# Edits to a minibinder against a Rhabditidae EGF-like domain-containing protein

The target was an EGF-like domain-containing protein from Rhabditidae.

Target sequence: MKSYLFLSLILLLMNEVESAPEKIVKRDEETNEIDALIGEVEAAASTVSSMSNQVKERLNQLKAEALREANHTANSIVSRSCTAADCNERGSCLGTLENYVCFCQIGYSGKFCEDAVCDSNRDCNGRGLCLGTVNHLTCLCNLGFTGSRCETLIAKIS

Starting binder sequence: NIYKMSILMKLMVILPRQMKKLERLEEASKQGDKSIENMHKKFQLINSIENLLVKFDKLKAEMQ

Computed backbone of the complex, before any changes:
């Protein structure tokens, strides 16, 4: 419910980007609606921030458990350890040469940190958020844009 | 700035979904799946979520 209303608020504010100086009389009523919409957007921003902090906290717990598990496995085998080269010098390697996992640096991904994470400005024309890697990406376009790389402007909705 | 809030709302759907997937992989580990394949999936998913959070923080900072 809050997410649906929030999406509607964003669409309305995008439509207000156009100038309409000829019909100033109705602006006062629209200004009250805009103030209410801004309040909803600010409340949603607080909720989004709180959720992201909760995700970060839980992620760090699960990451610590996964790291302990991987480290325990490496210590239980008499074998040579993997090195950073096994993760393409873009992450930390845990385990043996035969059985290891890579913990990649930010900006890299893949089983061996072989893939670069895509960039929103380069790969989505600065009009969306890029998800995935340079070879397998998805753009989440800003309102008003569409296309696989957010290259197409959408007609005004209202 | 408001366009960016639309994207942040989409991340509010995506991030919990990805976290739920990671919880399932961790539960599998606790129930005995100690395979290297399960470990790869966990680390790849952790890394994916971390990269998403970096993009989230960058987008939020660009809003002010």
């Amino acid at each position: 419910m809050k997410s649906y209303l929030f999406l509607s608020l964003i669409l309305l504010l995008m439509n207000e980007v156009e100038s309409a100086p000829e019909k100033i009389v109705k602006r006062d009523e629209e200004t009250n609606e805009i103030d209410a919409l801004i309040g909803e957007v600010e409340a949603a921003a607080s909720t989004v921030s709180s959720m992201s902090n909760q995700v970060k906290e839980r992620l760090n717990q699960l990451k610590a458990e996964a790291l302990r598990e991987a480290n325990h496995t490496a210590n239980s085998i008499v074998s040579r350890s993997c090195t950073a080269a096994d993760c393409n010098e873009r992450g930390s390697c845990l385990g043996t040469l035969e059985n290891y996992v890579c913990f990649c640096q930010i900006g890299y991904s893949g089983k061996f940190c072989e893939d670069a994470v895509c960039d929103s400005n380069r790969d989505c024309n600065g009009r969306g958020l890029c998800l995935g890697t340079v070879n397998h990406l998805t753009c989440l376009c800003n309102l008003g844009f569409t296309g696989s790389r957010c290259e197409t402007l959408i007609a005004k909705i209202s | 700035n408001i366009y960016k809030m639309s994207i942040l709302m989409k991340l509010m759907v995506i991030l919990p979904r990805q976290m739920k997937k990671l919880e399932r992989l961790e539960e599998a580990s606790k129930q005995g799946d100690k395979s290297i394949e399960n470990m790869h999936k966990k680390f790849q998913l952790i890394n994916s979520i971390e990269n998403l959070l970096v993009k989230f923080d960058k987008l939020k900072a660009e809003m002010q």

All structures and effects described here were computed, and none was measured in an experiment.

## Contacts along both binder helices

The first variant combined I2V, in the binder's first helix, with M39L and K42N in its second. I2 had no consistent partner, M39 lay against target E69 and A70, and K42 formed a salt bridge with target E69. The variant was a poorer predicted binder than the starting design, which remained the running best. V2 grazed target L143, L39 kept only A70, and N42 lost touch with the target. The missing salt bridge was a plausible cause, although the edits were not separated.

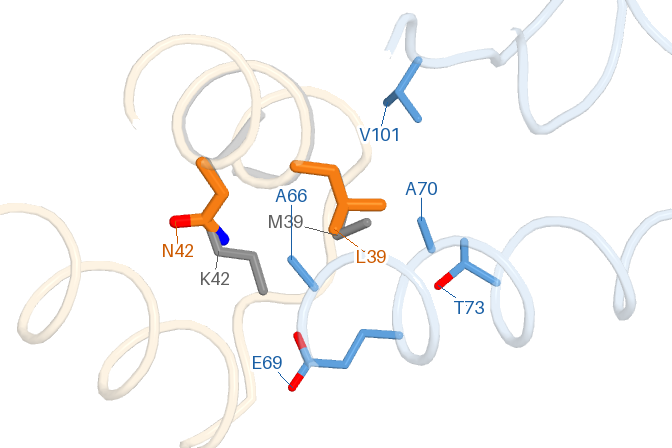
Binder edits M39L and K42N near target E69 and A70, with old side chains in gray, new ones in orange and target residues in blue. These views use one predicted model apiece and draw its polar contacts as dashes; the text follows the consensus of the predictions, so the two can differ.

M9I replaced a first-helix methionine that made no lasting contact with the target. Predicted affinity was essentially unchanged, and the edit was not kept. I9 reached target F6, but this added hydrophobic contact apparently counted for little.

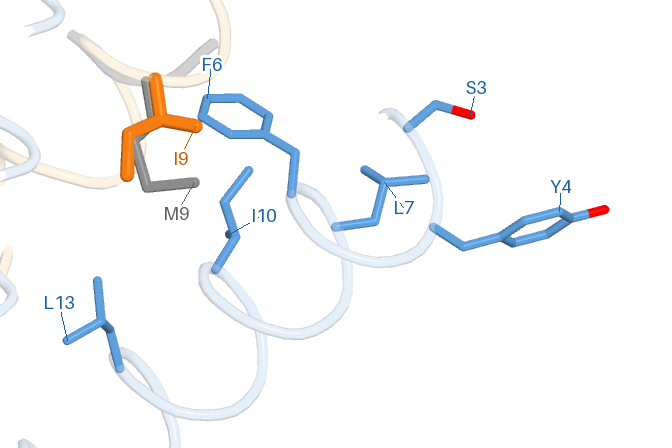
Binder edit M9I, with target F6, L7 and I10.

The next variant carried M19V, E23D and V54R. In the first helix, M19 rested on target V55, R58 and L59, while E23 paired with target R58 and touched L62. In the second, V54 met target I106. The predicted effect was negative. D23 retained the salt bridge and R54 still met I106, but V19 only brushed V55 and R58, and binder N47 and N51 lost hydrogen bonds to the target backbone. Valine may have been too short to replace methionine, though any of the edits could have contributed.

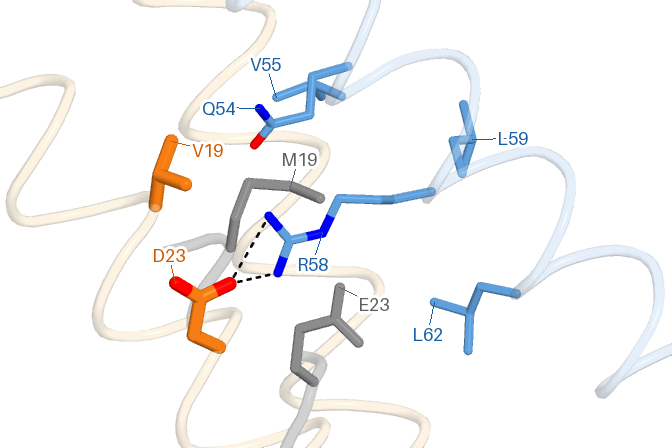
Binder edits M19V and E23D, with target V55, R58, L59 and L62.

M9F, M19F and K30P all lay in the first helix, where M9 had no regular partner, M19 covered target V55, R58 and L59, and K30 lightly touched target E65. Predicted affinity fell sharply. F9 found target V17, F19 met target F6 and V55 but left R58 and L59, and P30 made no stable contact. Binder E23 also lost its salt bridge to R58. A rigid ring may have fitted poorly in place of the flexible M19, and proline may have distorted the end of the helix.

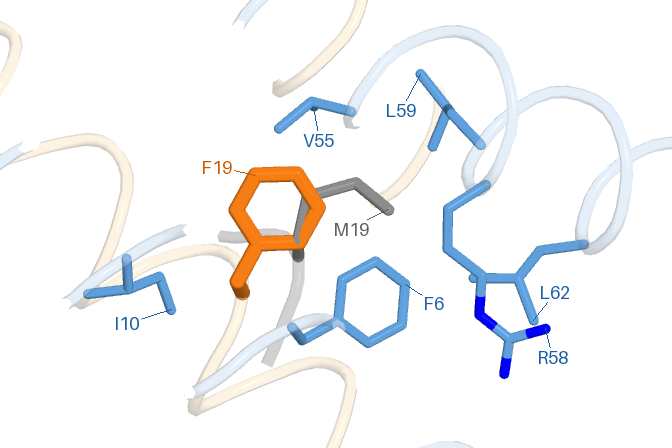
Binder edit M19F, with target F6, V55, R58 and L59.

P16I in the first helix was combined with I36L and E50W in the second. P16 had skimmed target M51, I36 had touched target N99, and E50 had formed a salt bridge with target K63. By the model, this variant was less likely to bind. The binder shifted on the target, leaving I16 unengaged, L36 loosely placed, and W50 against target K56, L59 and I106. Exchanging a charge pair for a bulky ring could explain the shift, but that edit was not tested alone.

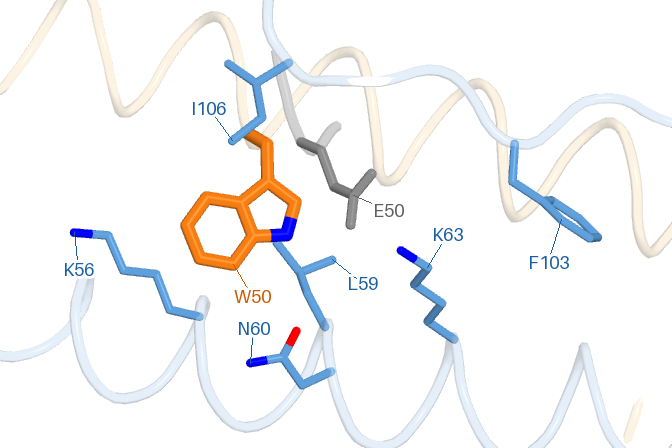
Binder edit E50W, with target K56, L59, K63 and I106.

I46R changed a residue in the middle of the second helix that nestled against target L59 and K63. The edit was predicted to be very harmful. No reliable arrangement of the complex emerged, so new contacts could not be assigned. A long, positively charged side chain was probably ill suited to a site formed by a leucine and a like-charged lysine.

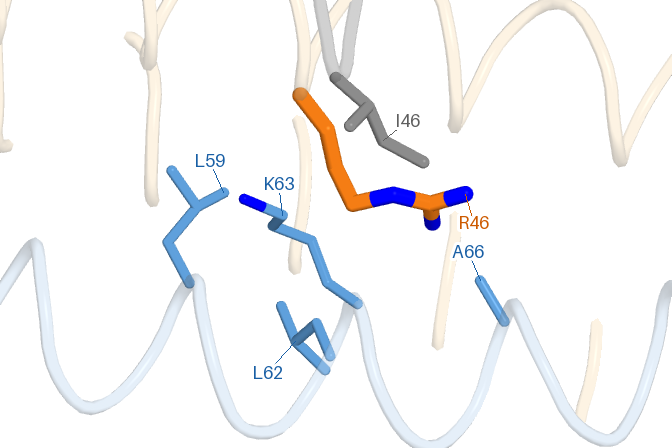
Binder edit I46R, with target L59, L62, K63 and A66.

S6F, M9Y and N51W introduced aromatic rings into both helices. S6 had touched target L143, and M9 had been free. N51 had hydrogen-bonded to the backbone of target G107 and Y108 while contacting V117. The result was a much poorer predicted binder. Binder F6 held no contact, Y9 grazed target S3, and W51 lay against target I106 and V117 without the hydrogen bonds. Binder K55 also lost its bond to the backbone of target C118. These lost polar contacts offered a likely explanation, though the first-helix edits may have shared the cost.

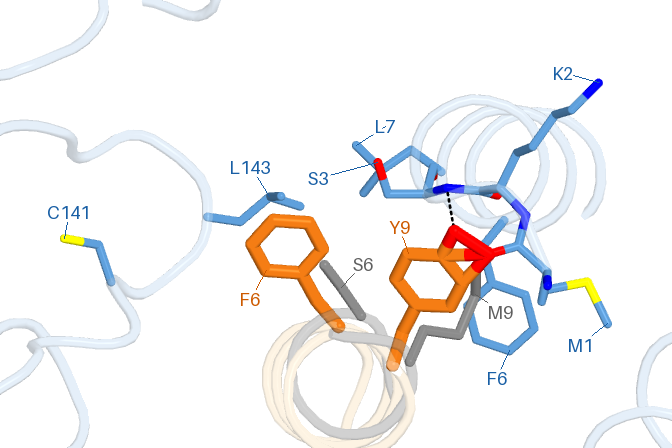
Binder edits M9Y and S6F, with target S3, F6 and L143.

E23N removed the charge from the first-helix glutamate that paired with target R58 and leaned on L62. It was predicted to be harmless but brought no gain, so the starting design remained the running best. N23 formed a hydrogen bond to R58, suggesting that a neutral polar contact could substitute for this salt bridge.

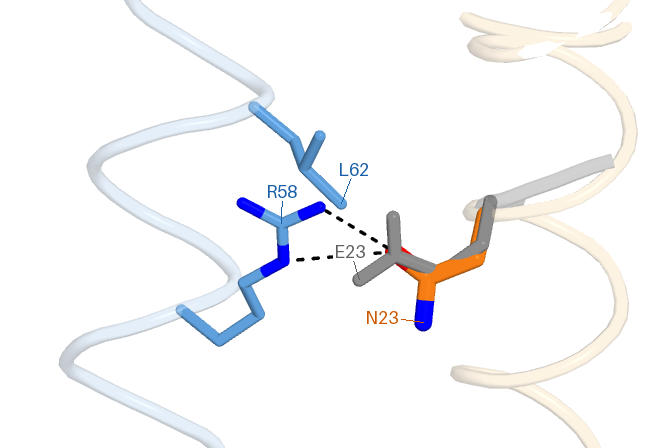
Binder edit E23N, with target R58 and L62.

I2L, I46A and N47P were made together. I2 had no fixed partner, whereas I46 sat against target L59 and K63, and its neighbor N47 hydrogen-bonded to the backbone of target C104 and Y108. The predicted effect was strongly negative, and the binder could not be placed with confidence. Alanine would remove most of the hydrophobic contact at position 46, while proline would remove the side-chain amide at 47 and could kink the second helix. Either might have been enough.

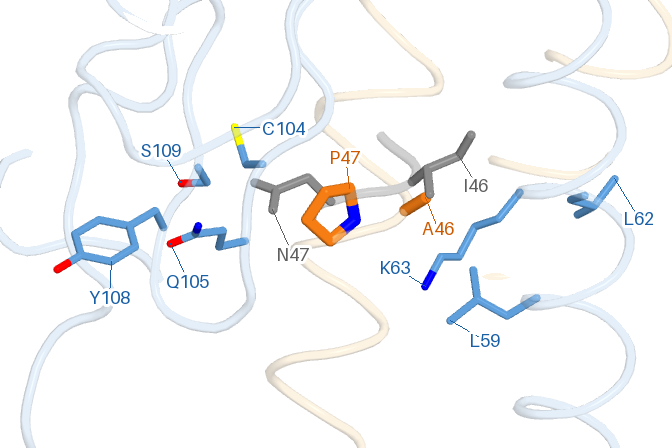
Binder edits I46A and N47P, with target L59, K63, C104 and Y108.

## The binder's ends and the target's helical surface

Y3D replaced a tyrosine near the binder's N terminus that rested on target N142. Predicted affinity rose, and this variant became the running best. D3 kept the N142 contact and added a hydrogen bond to the backbone of target L143, while binder L11 gained contacts with target L131 and L140. A small hydrogen-bond acceptor seemed to suit this loop better than a ring, perhaps by letting the first helix settle closer.

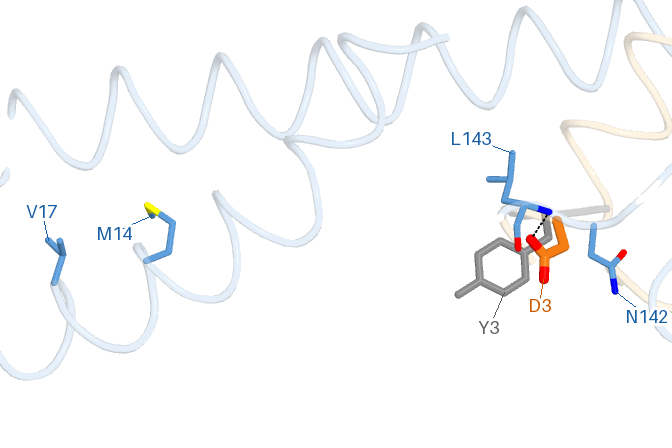
Binder edit Y3D, with target N142 and L143.

M12F, M39L and K60Y were then added to the design carrying D3. M12 in the first helix had contacted target T47, V48 and M51. Toward opposite ends of the second helix, M39 had met target E69 and A70, and K60 had only skimmed target V48, S49 and S52. The combination was predicted to be helpful and became the running best. F12 kept the methionine's partners, L39 added target V101, and Y60 lay against target A45 and S49, although D3 lost its hydrogen bond. The rings may have covered the target's helical surface more fully, but no single edit could be credited. M39L had also been part of the first, poorer variant, so its own effect remained uncertain.

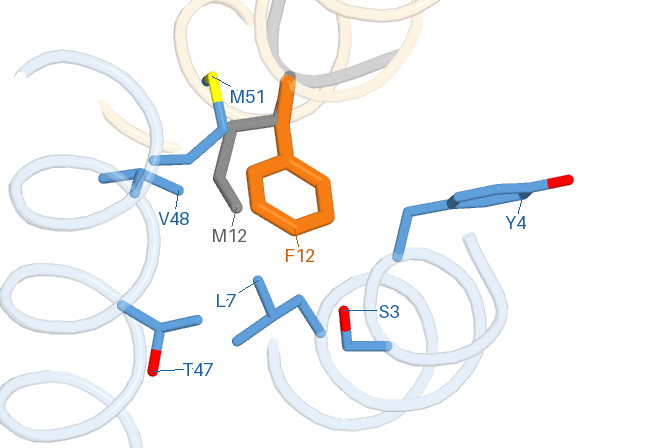
Binder edit M12F, with target T47, V48 and M51.

## The middle of the second helix

N47Q lengthened the binder side chain that, in the running best, hydrogen-bonded to the backbone of target Y108. Predicted affinity fell. Q47 touched target C104 but did not make that bond. Binder N51 also lost its bonds to target G107 and Y108, and binder V54 parted from target I106. The extra methylene probably misplaced the amide and disturbed the fit along the whole loop.

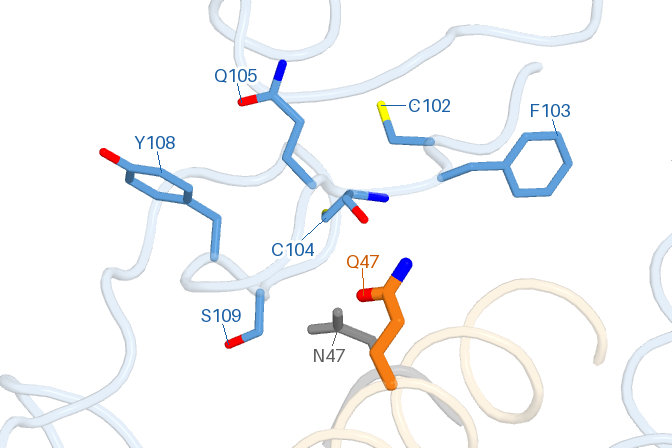
Binder edit N47Q, with target C104, Q105 and Y108.

K42R exchanged the lysine paired with target E69 for another basic residue. The predicted effect was neutral, and the lysine was retained. R42 preserved the salt bridge and also touched target A66, suggesting that either positive side chain could serve here.

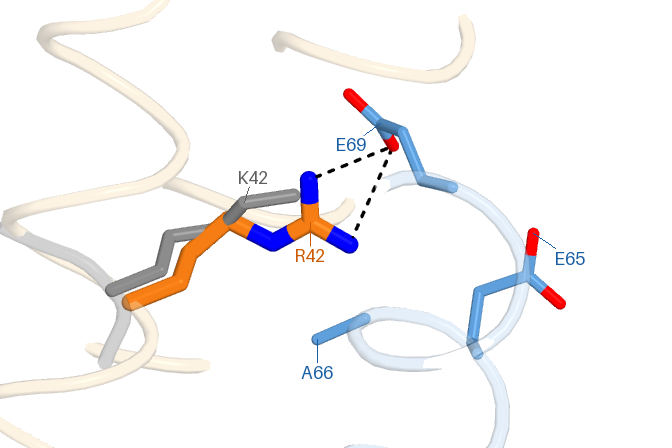
Binder edit K42R, with target E65, A66 and E69.

L52R placed a charge where a binder leucine had contacted target L131. The model rated this variant less likely to bind than the running best. R52 still reached L131, but contacts were lost between binder L15 and target M51 and between binder K55 and target C130. Arginine's aliphatic stem could imitate leucine in part, yet its charged tip was probably unfavorable beside this hydrophobic strand residue.

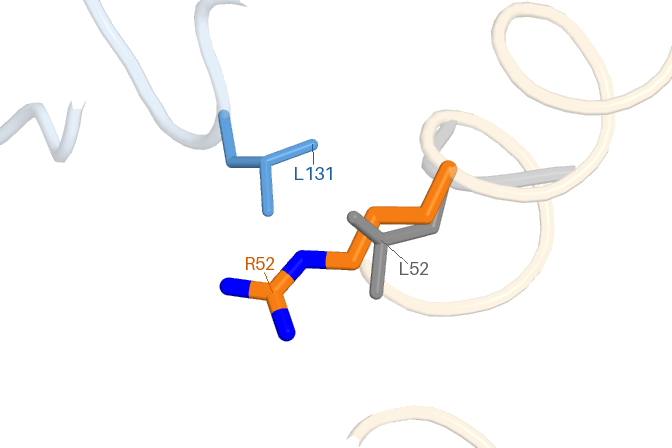
Binder edit L52R, with target L131.

## The N-terminal half of the first helix

In the next variant, I2P, F12P and L15M altered residues that had, respectively, grazed target L143, covered target T47, V48 and M51, and touched M51. Predicted affinity dropped steeply. P2 had no lasting partner, P12 kept V48 and M51 but lost T47, and M15 moved to target V55. Contacts around binder D3 and I7 also rearranged. Proline at position 12 was a likely contributor, since it removed both the ring and a backbone hydrogen-bond donor within the helix, but its effect was not isolated.

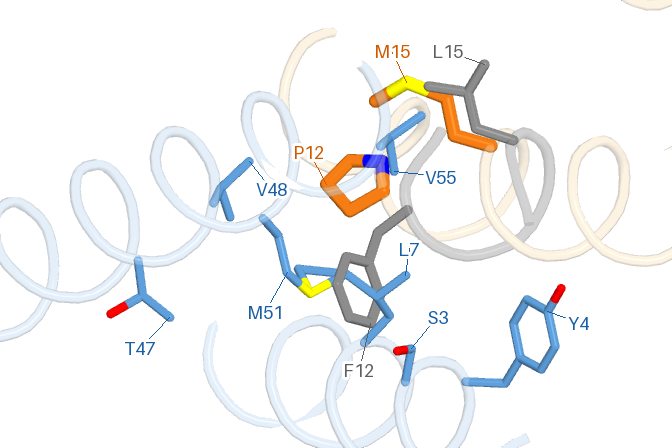
Binder edits F12P and L15M, with target T47, V48, M51 and V55.

D3W put tryptophan in place of the aspartate lying against target N142. This edit was predicted to be harmful. W3 still touched N142, but binder I7 lost its contact with target L140. Aspartate had now outperformed both tyrosine and tryptophan, consistent with a large ring hindering the close approach of the helix.

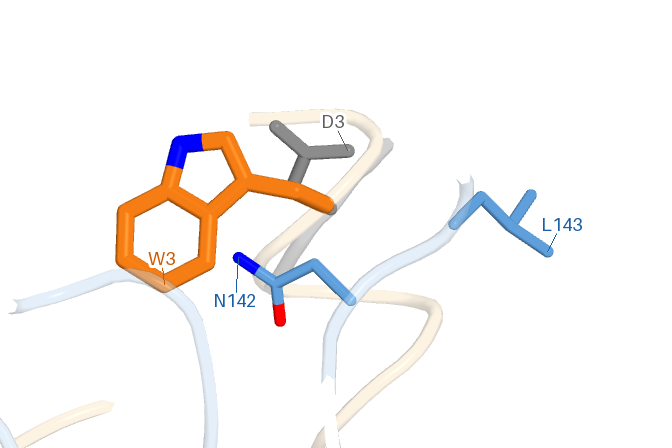
Binder edit D3W, with target N142 and L143.

## The connecting loop and the second helix

K34P altered the loop between the binder's helices, where the lysine made only glancing contact with target E69 in the running best. The variant was about as likely to bind, by the model, and was not carried forward. P34 likewise just brushed E69. Proline was presumably tolerated because this position lay outside the helices and contributed little to the interface.

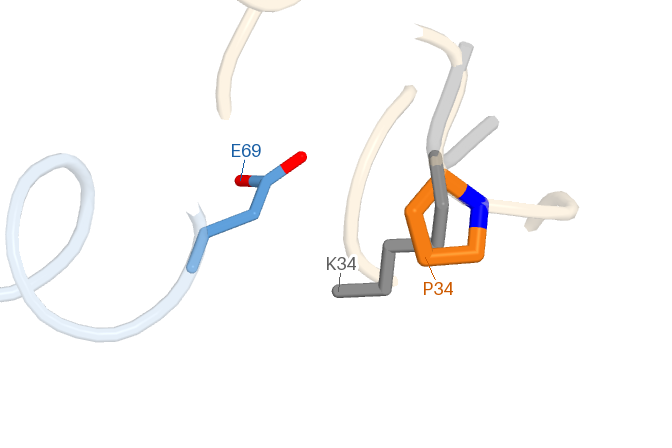
Binder edit K34P, with target E69.

Q44L replaced a second-helix glutamine in marginal contact with target G110 and K111. Predicted affinity stayed about level, and the running best was unchanged. L44 sat more firmly against G110, but a glycine offers little hydrophobic surface, which may explain the absence of a gain.

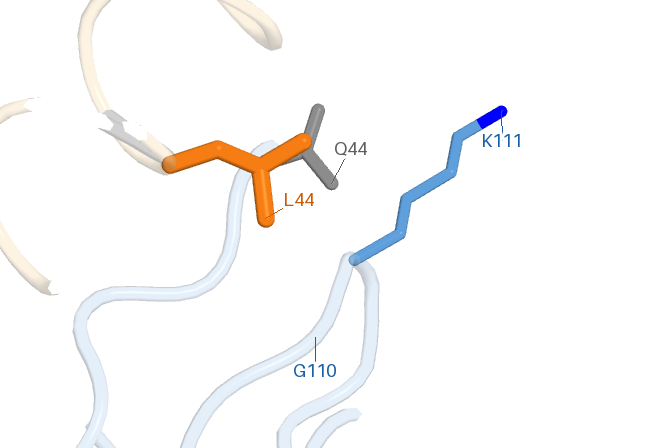
Binder edit Q44L, with target G110 and K111.

L53A shortened a second-helix leucine that lay against target V55 and K56. The variant was a far poorer predicted binder and was set aside. A53 lost V55 and scarcely reached K56. As no other contact changes were seen, a gap in the hydrophobic packing was the likely cause.

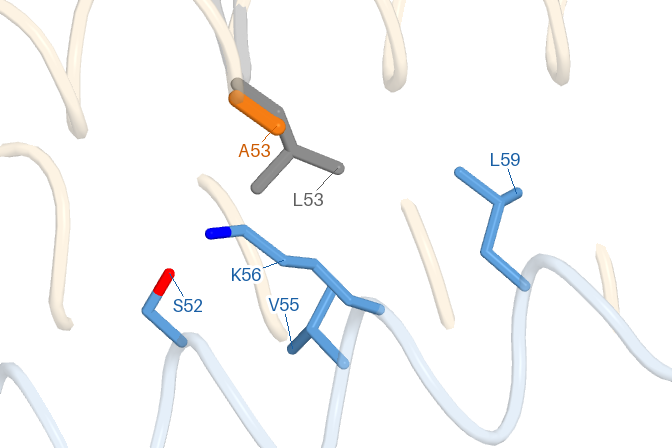
Binder edit L53A, with target S52, V55, K56 and L59.

## The interface as a whole

The best design overall carried Y3D, M12F, M39L and K60Y. It was a far better predicted binder than the starting design, and its interface was modelled with confidence.

Final binder sequence: NIDKMSILMKLFVILPRQMKKLERLEEASKQGDKSIENLHKKFQLINSIENLLVKFDKLYAEMQ

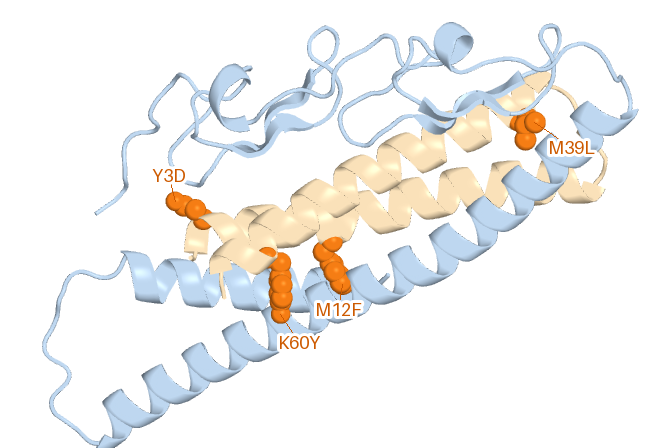
The whole final complex, with the target in pale blue, the binder in pale orange and the side chains changed from the start as orange spheres.

The predictions favored a binder that laid hydrophobic side chains along the target's helical surface. The clearest cases were binder I46, against target L59 and K63, and binder L53, against target V55 and K56. Leucine was also preferred to arginine at binder position 52, beside target L131. Binder F12, L39 and Y60 were supported only as a group, and the case for a flexible methionine at 19 rested on variants with several edits. Binder F43 and F56 also lay in the interface but were never varied.

Against the target's loops, the predictions favored short polar side chains: asparagine at binder position 47, probably also at 51, and aspartate at 3. Among the charge pairs, lysine or arginine at binder position 42 suited target E69, and glutamate or asparagine at 23 suited target R58. The pairing of binder E50 with target K63 appeared worth keeping, though it was not tested alone.

The predictions argued against arginine at binder positions 46 and 52, truncation at 53, a longer amide at 47 and large rings at 3. Every variant that put a new proline into a helix was a much poorer predicted binder, although each carried other edits, whereas proline was tolerated in the connecting loop.